# A minibinder against a Bacillota pyrimidine/purine nucleoside phosphorylase

This site on a Bacillota pyrimidine/purine nucleoside phosphorylase mixes hydrophobic side chains with acids and bases across its strands and loops. The chemical problem is to shield the greasy groups from water without burying a charge that has no partner.

Target sequence: MIESKMDNVTMMTKANIYWDGKVTSRTGYRKDGSKFTLGIITAGTYTFDVGDKEVVTLITGEAEIILPGENQWHTVKAPDIFEIPAHSQYQIRTPEVVEYLCDYYNK

Starting binder: SERLARIRRRILSDPKARRKLFKLVRQPPSAIFSEEFRKQVEKIIKELGMKASAIEVLRMIIRYWDFLQKLAKASQ

Modelled complex:
Amino acid sequence: MIESKMDNVTMMTKANIYWDGKVTSRTGYRKDGSKFTLGIITAGTYTFDVGDKEVVTLITGEAEIILPGENQWHTVKAPDIFEIPAHSQYQIRTPEVVEYLCDYYNK
Amino acid sequence: SERLARIRRRILSDPKARRKLFKLVRQPPSAIFSEEFRKQVEKIIKELGMKASAIEVLRMIIRYWDFLQKLAKASQ
């Protein structure tokens, strides 16, 4: 497990709430203005629609994912990192709480 | 995976890139989340003309963290 912190960021106080609170996140901005979210995914199976390209870093926990172009679940266990192409869709399922960092890219 | 091992060997084979990689892994593991760490990974990719993405190099660093730290300590 990797302990981590982010220094010199701006955090929005309003949370993003999905699936009646089963997935939540908070939006922040790095010093250079780039957007990120810090999130919690509780037990369940979820499909995410992605706008801008995302890079997801798994901070804690273990999950299974299906990325665009894949047809089988595969395991990701923190610490790990994966990318989701812009304008695509991916699935994630987990039996327990997972924490992540998501970085967003304008491309 | 064999892809990540190839990335590791490519970076370690270049003295300048190897030194940058060793500097990165001498930091605490939490440094992986920092903007500075990720910028340095991108710099290594650019300098070597690698086809690998920053994500692939970060996955390699995570996969071989303990090994790379031992190597970096031995090189001091």
């Amino acid at each position: 497990m990797i302990e981590s912190k982010m220094d010199n960021v701006t955090m929005m106080t309003k949370a993003n709430i999905y699936w009646d609170g089963k997935v939540t996140s908070r939006t922040g901005y790095r010093k250079d203005g780039s957007k990120f979210t810090l999130g919690i995914i509780t037990a369940g199976t979820y499909t995410f629609d992605v706008g801008d390209k995302e890079v997801v870093t798994l901070i804690t926990g273990e999950a299974e994912i299906i990325l665009p172009g894949e047809n089988q679940w595969h395991t990701v266990k923190a610490p790990d990192i994966f990318e989701i192409p812009a304008h695509s869709q991916y699935q994630i399922r987990t039996p327990e709480v997972v924490e992540y960092l998501c970085d967003y890219y304008n491309k | 995976s064999e892809r990540l091992a190839r990335i590791r060997r490519r970076i370690l084979s270049d003295p300048k890139a190897r030194r940058k990689l060793f500097k990165l892994v001498r930091q605490p593991p939490s440094a992986i989340f920092s903007e500075e760490f990720r910028k340095q990974v991108e710099k290594i990719i650019k300098e070597l003309g690698m086809k690998a993405s920053a994500i692939e190099v970060l996955r390699m660093i995570i996969r071989y963290w303990d090994f790379l730290q031992k190597l970096a300590k031995a090189s001091q």

All structures and binding outcomes here are computed, and none is measured. Each mutant is built on and compared with the baseline, the best design so far.

## 1. R38V/I62R

R38V/I62R lowers predicted affinity, so the starting design remains the baseline. There, binder Arg38 forms a salt bridge with target Asp103, and binder Ile62 rests against target Pro79 and Ile81. The mutant cannot be placed reliably. Either losing the bridge or putting charge on a hydrophobic patch could be responsible.

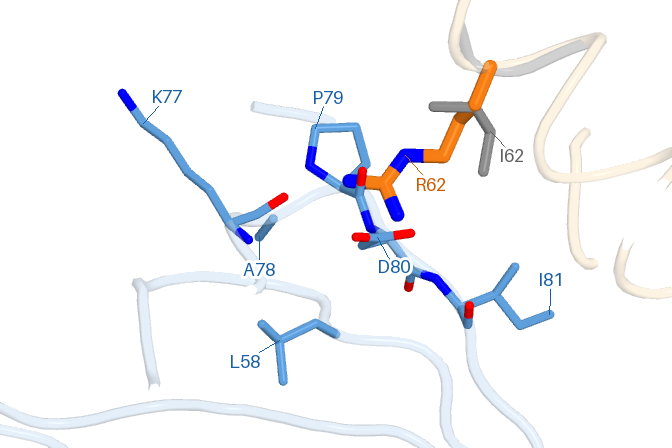
I62R overlaid on the baseline pose, with the old side chain gray, the new one orange, and target residues including Pro79, Asp80 and Ile81 blue. Each close-up shows one of several predicted models, with close polar atoms joined by dashes; the text goes by what most predictions agree on, which may be fewer bonds.

## 2. F33V/E35P

With F33V/E35P, predicted affinity is higher, and both replacements are kept. In the binder's loop, Phe33 covers target Ile2, Ser4, Thr57, Ile59 and Leu101; Val33 retains Thr57 and Leu101 and adds a backbone hydrogen bond to target Arg30. In helix 3, binder Glu35 lies near target Asp32, whereas Pro35 leans on target Arg30. Binder Arg38 also gains a salt bridge to target Glu83. Relief of acid-to-acid repulsion may help, but neither replacement can take sole credit.

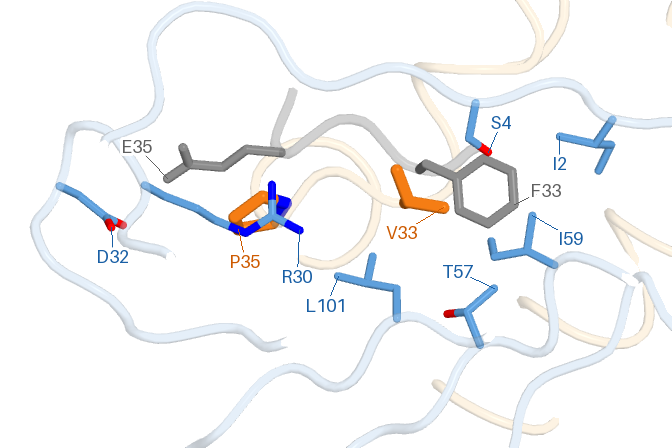
F33V/E35P with target Arg30, Asp32, Thr57 and Leu101.

## 3. I55Y

I55Y gives far lower predicted affinity and is dropped. Binder Ile55, in helix 4, fits against target Val55, Ile81 and Glu83. No dependable pose emerges with tyrosine, whose long, rigid ring may be too large for this spot.

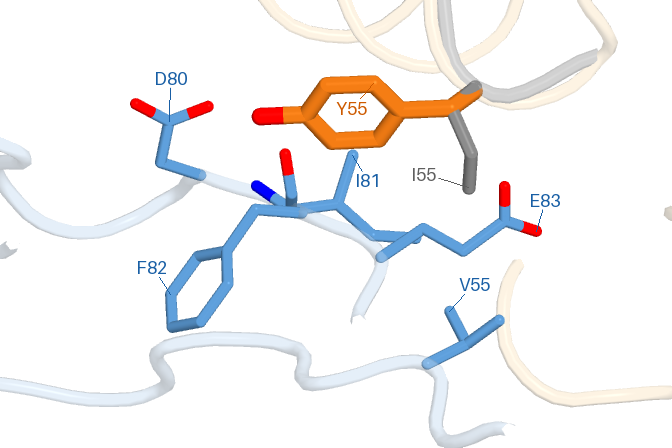
I55Y overlaid on the baseline pose, beside target Val55, Ile81 and Glu83.

## 4. R59K

R59K leaves predicted affinity essentially unchanged, and the baseline keeps arginine. Either side chain reaches from helix 4 to pair with target Asp80 and lie against Ile81. Lysine adds a hydrogen bond to the Ile81 backbone without evident benefit, suggesting that the shared positive charge matters more.

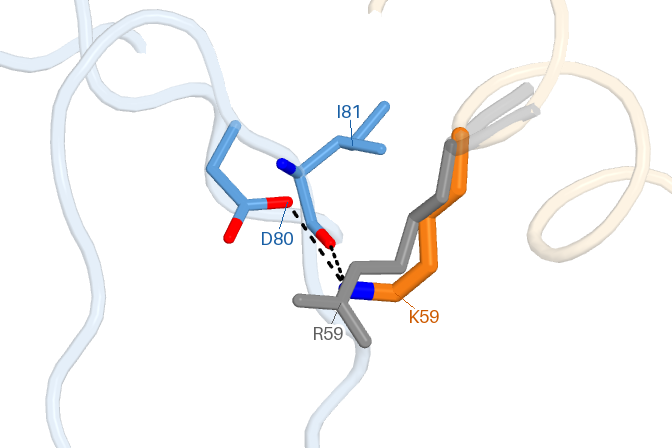
R59K with target Asp80 and Ile81.

## 5. S30L

For S30L, predicted affinity is lower, so serine stays. Binder Ser30 touches target Ser4 and shares a backbone-to-backbone hydrogen bond with target Glu3. The mutant's placement is uncertain; leucine's bulk may obstruct that close approach of the chains.

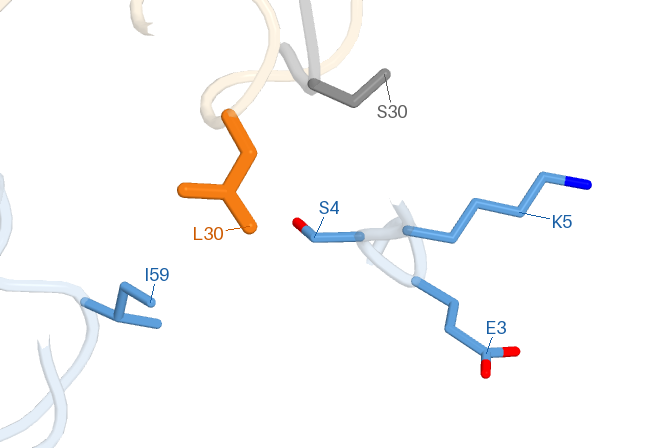
S30L near target Glu3, Ser4, Lys5 and Ile59.

## 6. R38Y

R38Y raises predicted affinity and becomes the baseline. Binder Arg38 pairs with target Glu83 but also sits near the positive Lys53. Tyr38 hydrogen-bonds to both and lays its ring against target Val55 and Tyr105. A neutral hydroxyl, able to donate and accept, plausibly suits these opposite charges better than a cation does.

Elsewhere, binder Ser34, Pro35 and Ile55 gain contact with target Arg30, Tyr105 and Phe82 respectively, while binder Val33 loses its backbone hydrogen bond.

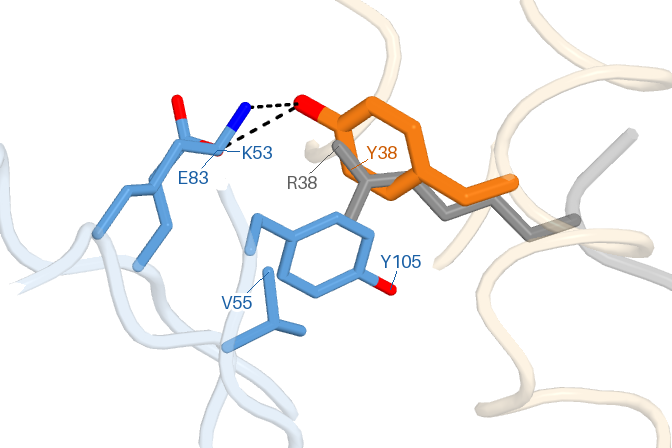
R38Y among target Lys53, Val55, Glu83 and Tyr105.

## 7. Y38I/I62V

Y38I/I62V is far lower in predicted affinity and is discarded. Isoleucine cannot reproduce binder Tyr38's hydrogen bonds, and valine shortens the side chain that meets target Ile2, Pro79 and Ile81. Either loss could matter, and there is no trustworthy pose to consult.

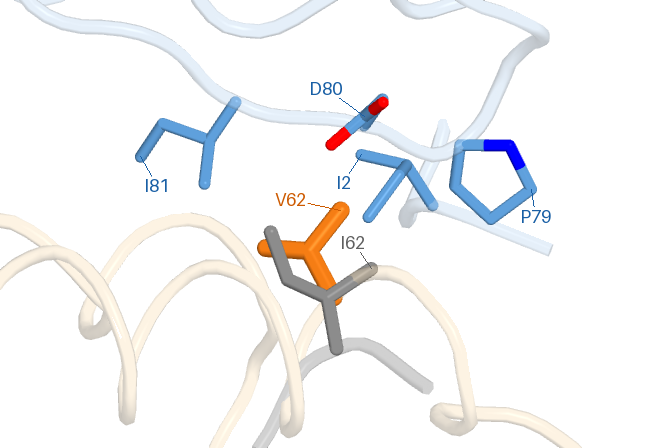
I62V with target Ile2, Pro79, Asp80 and Ile81.

## 8. L58A

After L58A, predicted affinity falls, and leucine is retained. Like Leu58, binder Ala58 reaches target Ile81 from helix 4, but the binder shifts. Its Pro29, Val33 and Ser34 lose contact with target Glu3, Thr57 and Arg30 respectively. Leucine's bulk seems to help position the wider interface.

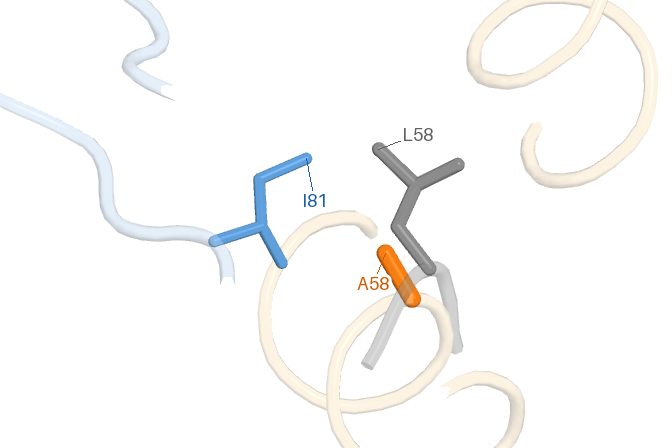
L58A beside target Ile81.

## 9. V33Q/P35D

The V33Q/P35D mutant has much lower predicted affinity and is set aside. In the baseline, binder Val33 meets target Thr57 and Leu101, and binder Pro35 meets target Arg30 and Tyr105. The mutant has no convincing pose. Glutamine may be too long, or aspartate may restore repulsion with target Asp32.

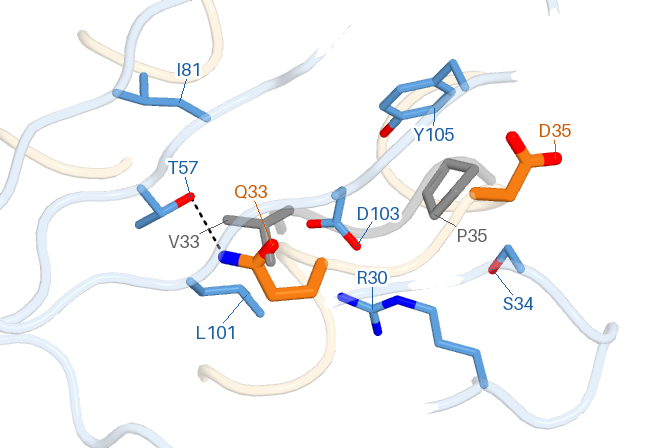
V33Q/P35D with target Arg30, Thr57, Leu101 and Tyr105.

## 10. R59K/I62L

Together, R59K/I62L give higher predicted affinity, and both carry forward. Binder Lys59 preserves the salt bridge to target Asp80 and adds a hydrogen bond to the Ile81 backbone. Binder Leu62 still touches target Ile81 but trades Ile2 and Pro79 for Asp80. Binder Pro35 gains target Asp103, while binder Val33 and Ser34 release target Leu101 and Arg30. Since R59K alone is neutral on an earlier baseline, leucine's shape probably contributes, alone or in concert with lysine.

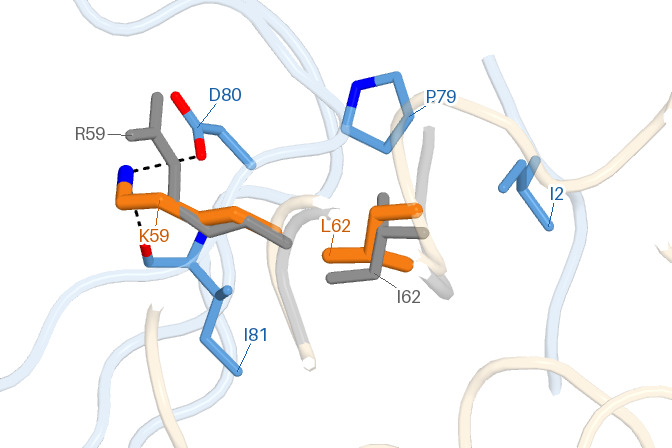
R59K/I62L with target Ile2, Pro79, Asp80 and Ile81.

## 11. Y38Q/K59Y

Y38Q/K59Y sends predicted affinity far lower, and the baseline stands. The binder gives up both the ring that lies on target Val55 and Tyr105 and the charge that pairs with target Asp80. No reliable pose results, and the costs cannot be separated.

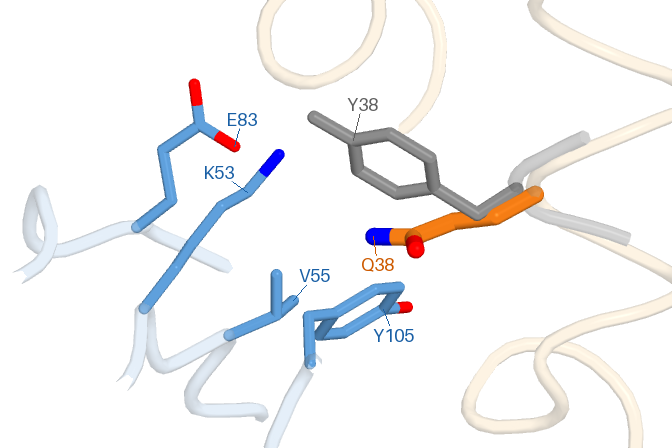
Y38Q overlaid on the baseline pose, with target Lys53, Val55, Glu83 and Tyr105.

## 12. L58N

With L58N, predicted affinity drops sharply, so leucine remains. Binder Leu58 offers target Ile81 a hydrophobic partner, while the mutant cannot be positioned with confidence. Asparagine is similar in shape but polar. Taken with L58A, this suggests that the position needs both bulk and nonpolar character.

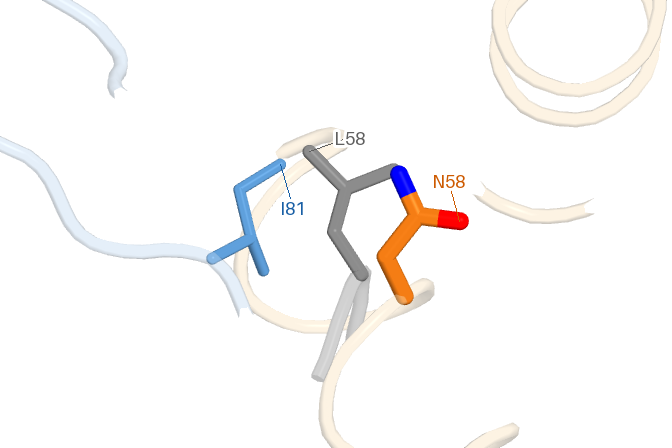
L58N beside target Ile81.

## 13. S34T/L62F

S34T/L62F yields lower predicted affinity and is not kept. Binder Thr34 settles against target Arg30, which serine only grazes. Binder Phe62 adds target Ile2, Thr57 and Pro79 to leucine's contacts. However, binder Tyr38 loses its packing against target Val55 and Tyr105, and binder Pro35 leaves target Asp103. The local gains may come at the expense of fit along helix 3.

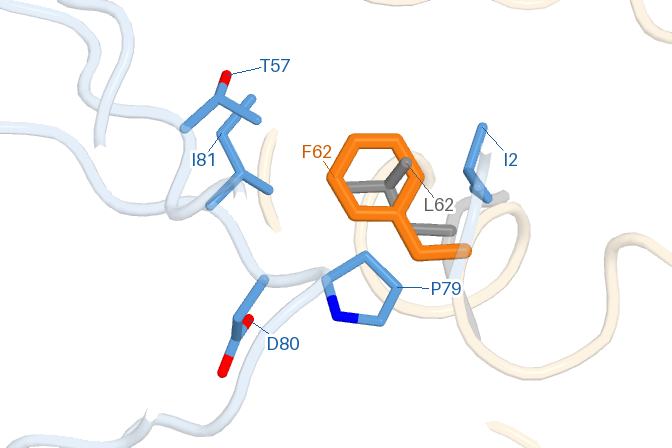
L62F with target Ile2, Thr57, Pro79, Asp80 and Ile81.

## 14. V33L

V33L makes predicted affinity much lower and is rejected. Binder Val33 now touches target Thr57 and Ile81; Leu33 touches Thr57 and Leu101, and its backbone hydrogen-bonds to target Arg30. Binder Ile55 gains target Val55, but binder Pro29 loses target Ile2, and binder Pro35 loses target Asp103 and Tyr105. The larger side chain may push its neighbors off the surface.

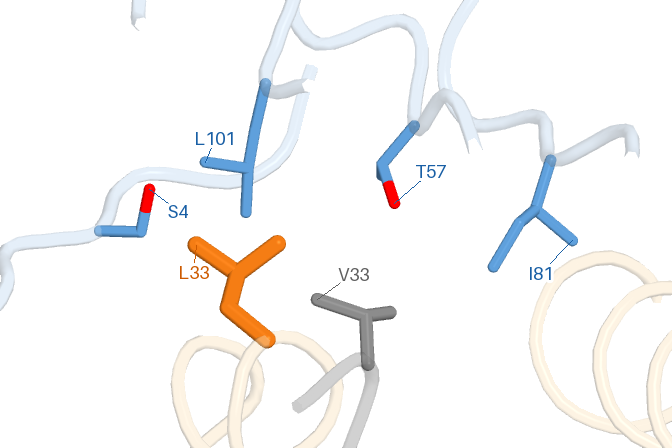
V33L with target Ser4, Thr57, Ile81 and Leu101.

## 15. S34D

For S34D, predicted affinity is far below that of the baseline, which stays. Binder Ser34 brushes target Arg30 and Tyr105, whereas aspartate finds no lasting partner. The binder shifts, and although its Ser30 and Val33 gain contacts, its Pro29 and Pro35 lose the same ones as with V33L. An unpaired carboxylate, costly to remove from water, may drive the move.

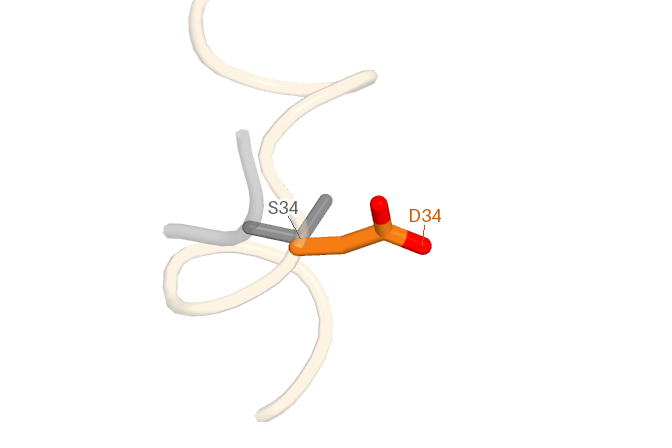
S34D with the baseline binder overlaid on the new pose and no target residue near enough to draw.

## 16. P35W/W65L

P35W/W65L greatly lowers predicted affinity, and neither replacement is adopted. Binder Trp35 keeps proline's contact with target Tyr105 but exchanges target Arg30 and Asp103 for target Asp32 and Ser34. In helix 4, binder Trp65 reaches target Ile2, while Leu65 makes no consistent contact. Either change could account for the decline.

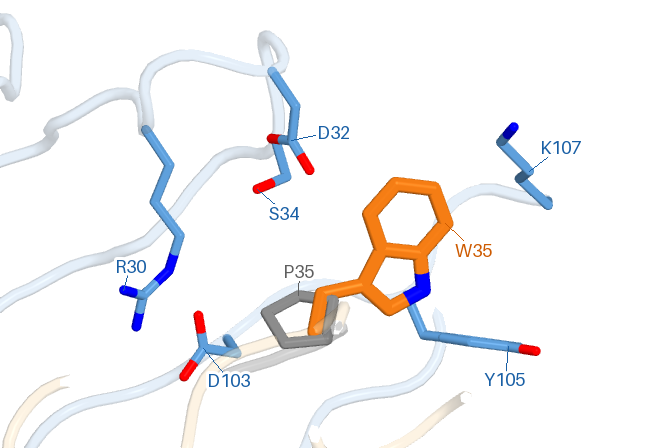
P35W with target Arg30, Asp32, Ser34, Asp103 and Tyr105.

## 17. V33S

V33S gives far higher predicted affinity and becomes the baseline. Where binder Val33 touches target Thr57 and Ile81, Ser33 sits against target Val55 and Asp103, hydrogen-bonding to Asp103 and, through its backbone, to target Tyr105. Binder Ser30 gains a backbone hydrogen bond to target Arg30, binder Ser34 settles on that arginine, and binder Ile32 takes over target Ile81. Binder Pro35 gives up target Arg30 and Asp103. A small polar side chain apparently lets the loop reseat in a way that bulkier ones do not.

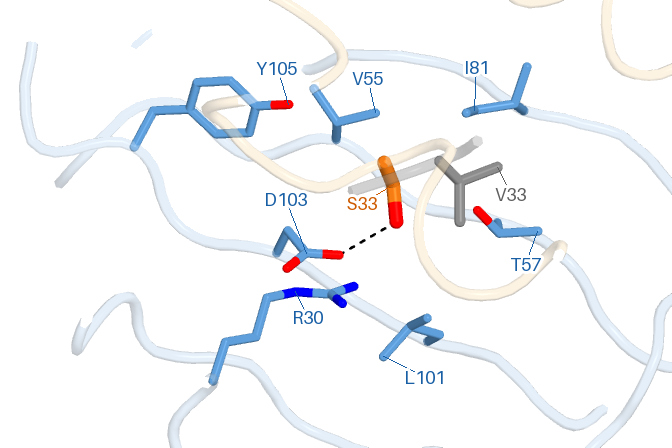
V33S with target Arg30, Val55, Asp103 and Tyr105.

## The resulting design

The best design is mutant 17, which carries F33S/E35P/R38Y/R59K/I62L relative to the start. Its predicted affinity is far higher than the starting binder's, and its interface is modelled with confidence.

Final binder: SERLARIRRRILSDPKARRKLFKLVRQPPSAISSPEFYKQVEKIIKELGMKASAIEVLKMILRYWDFLQKLAKASQ

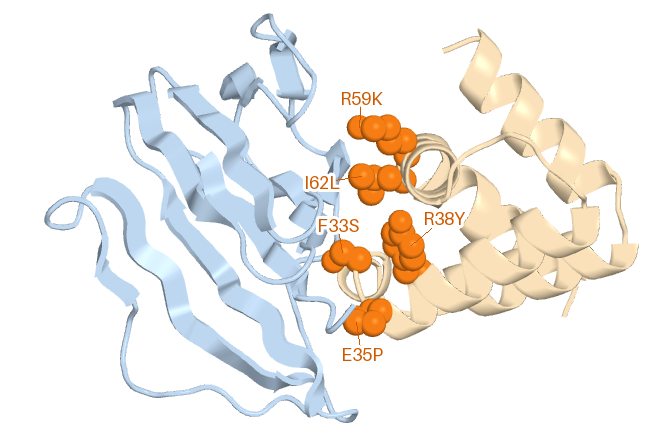
The whole final complex, with the target pale blue, the binder pale orange, and side chains that differ from the start as orange spheres.

## What the predictions favor

Along binder helix 4, the predictions favor medium-sized aliphatic side chains around target Ile81: Ile55, Leu58 and Leu62. Lysine or arginine at binder position 59 pairs with target Asp80. In helix 3, tyrosine at 38 suits the junction of target Lys53 and Glu83. The binder's loop does best with small serines at 30, 33 and 34, especially Ser33 facing target Asp103. Pro35 follows them, though its contribution is never isolated.

The predictions disfavor leucine's bulk at binder positions 30 and 33, an acid at 34, a large ring at 55, and a small or polar residue at 58. Added contacts at one position appear to be a poor trade when they unseat the rest of the interface.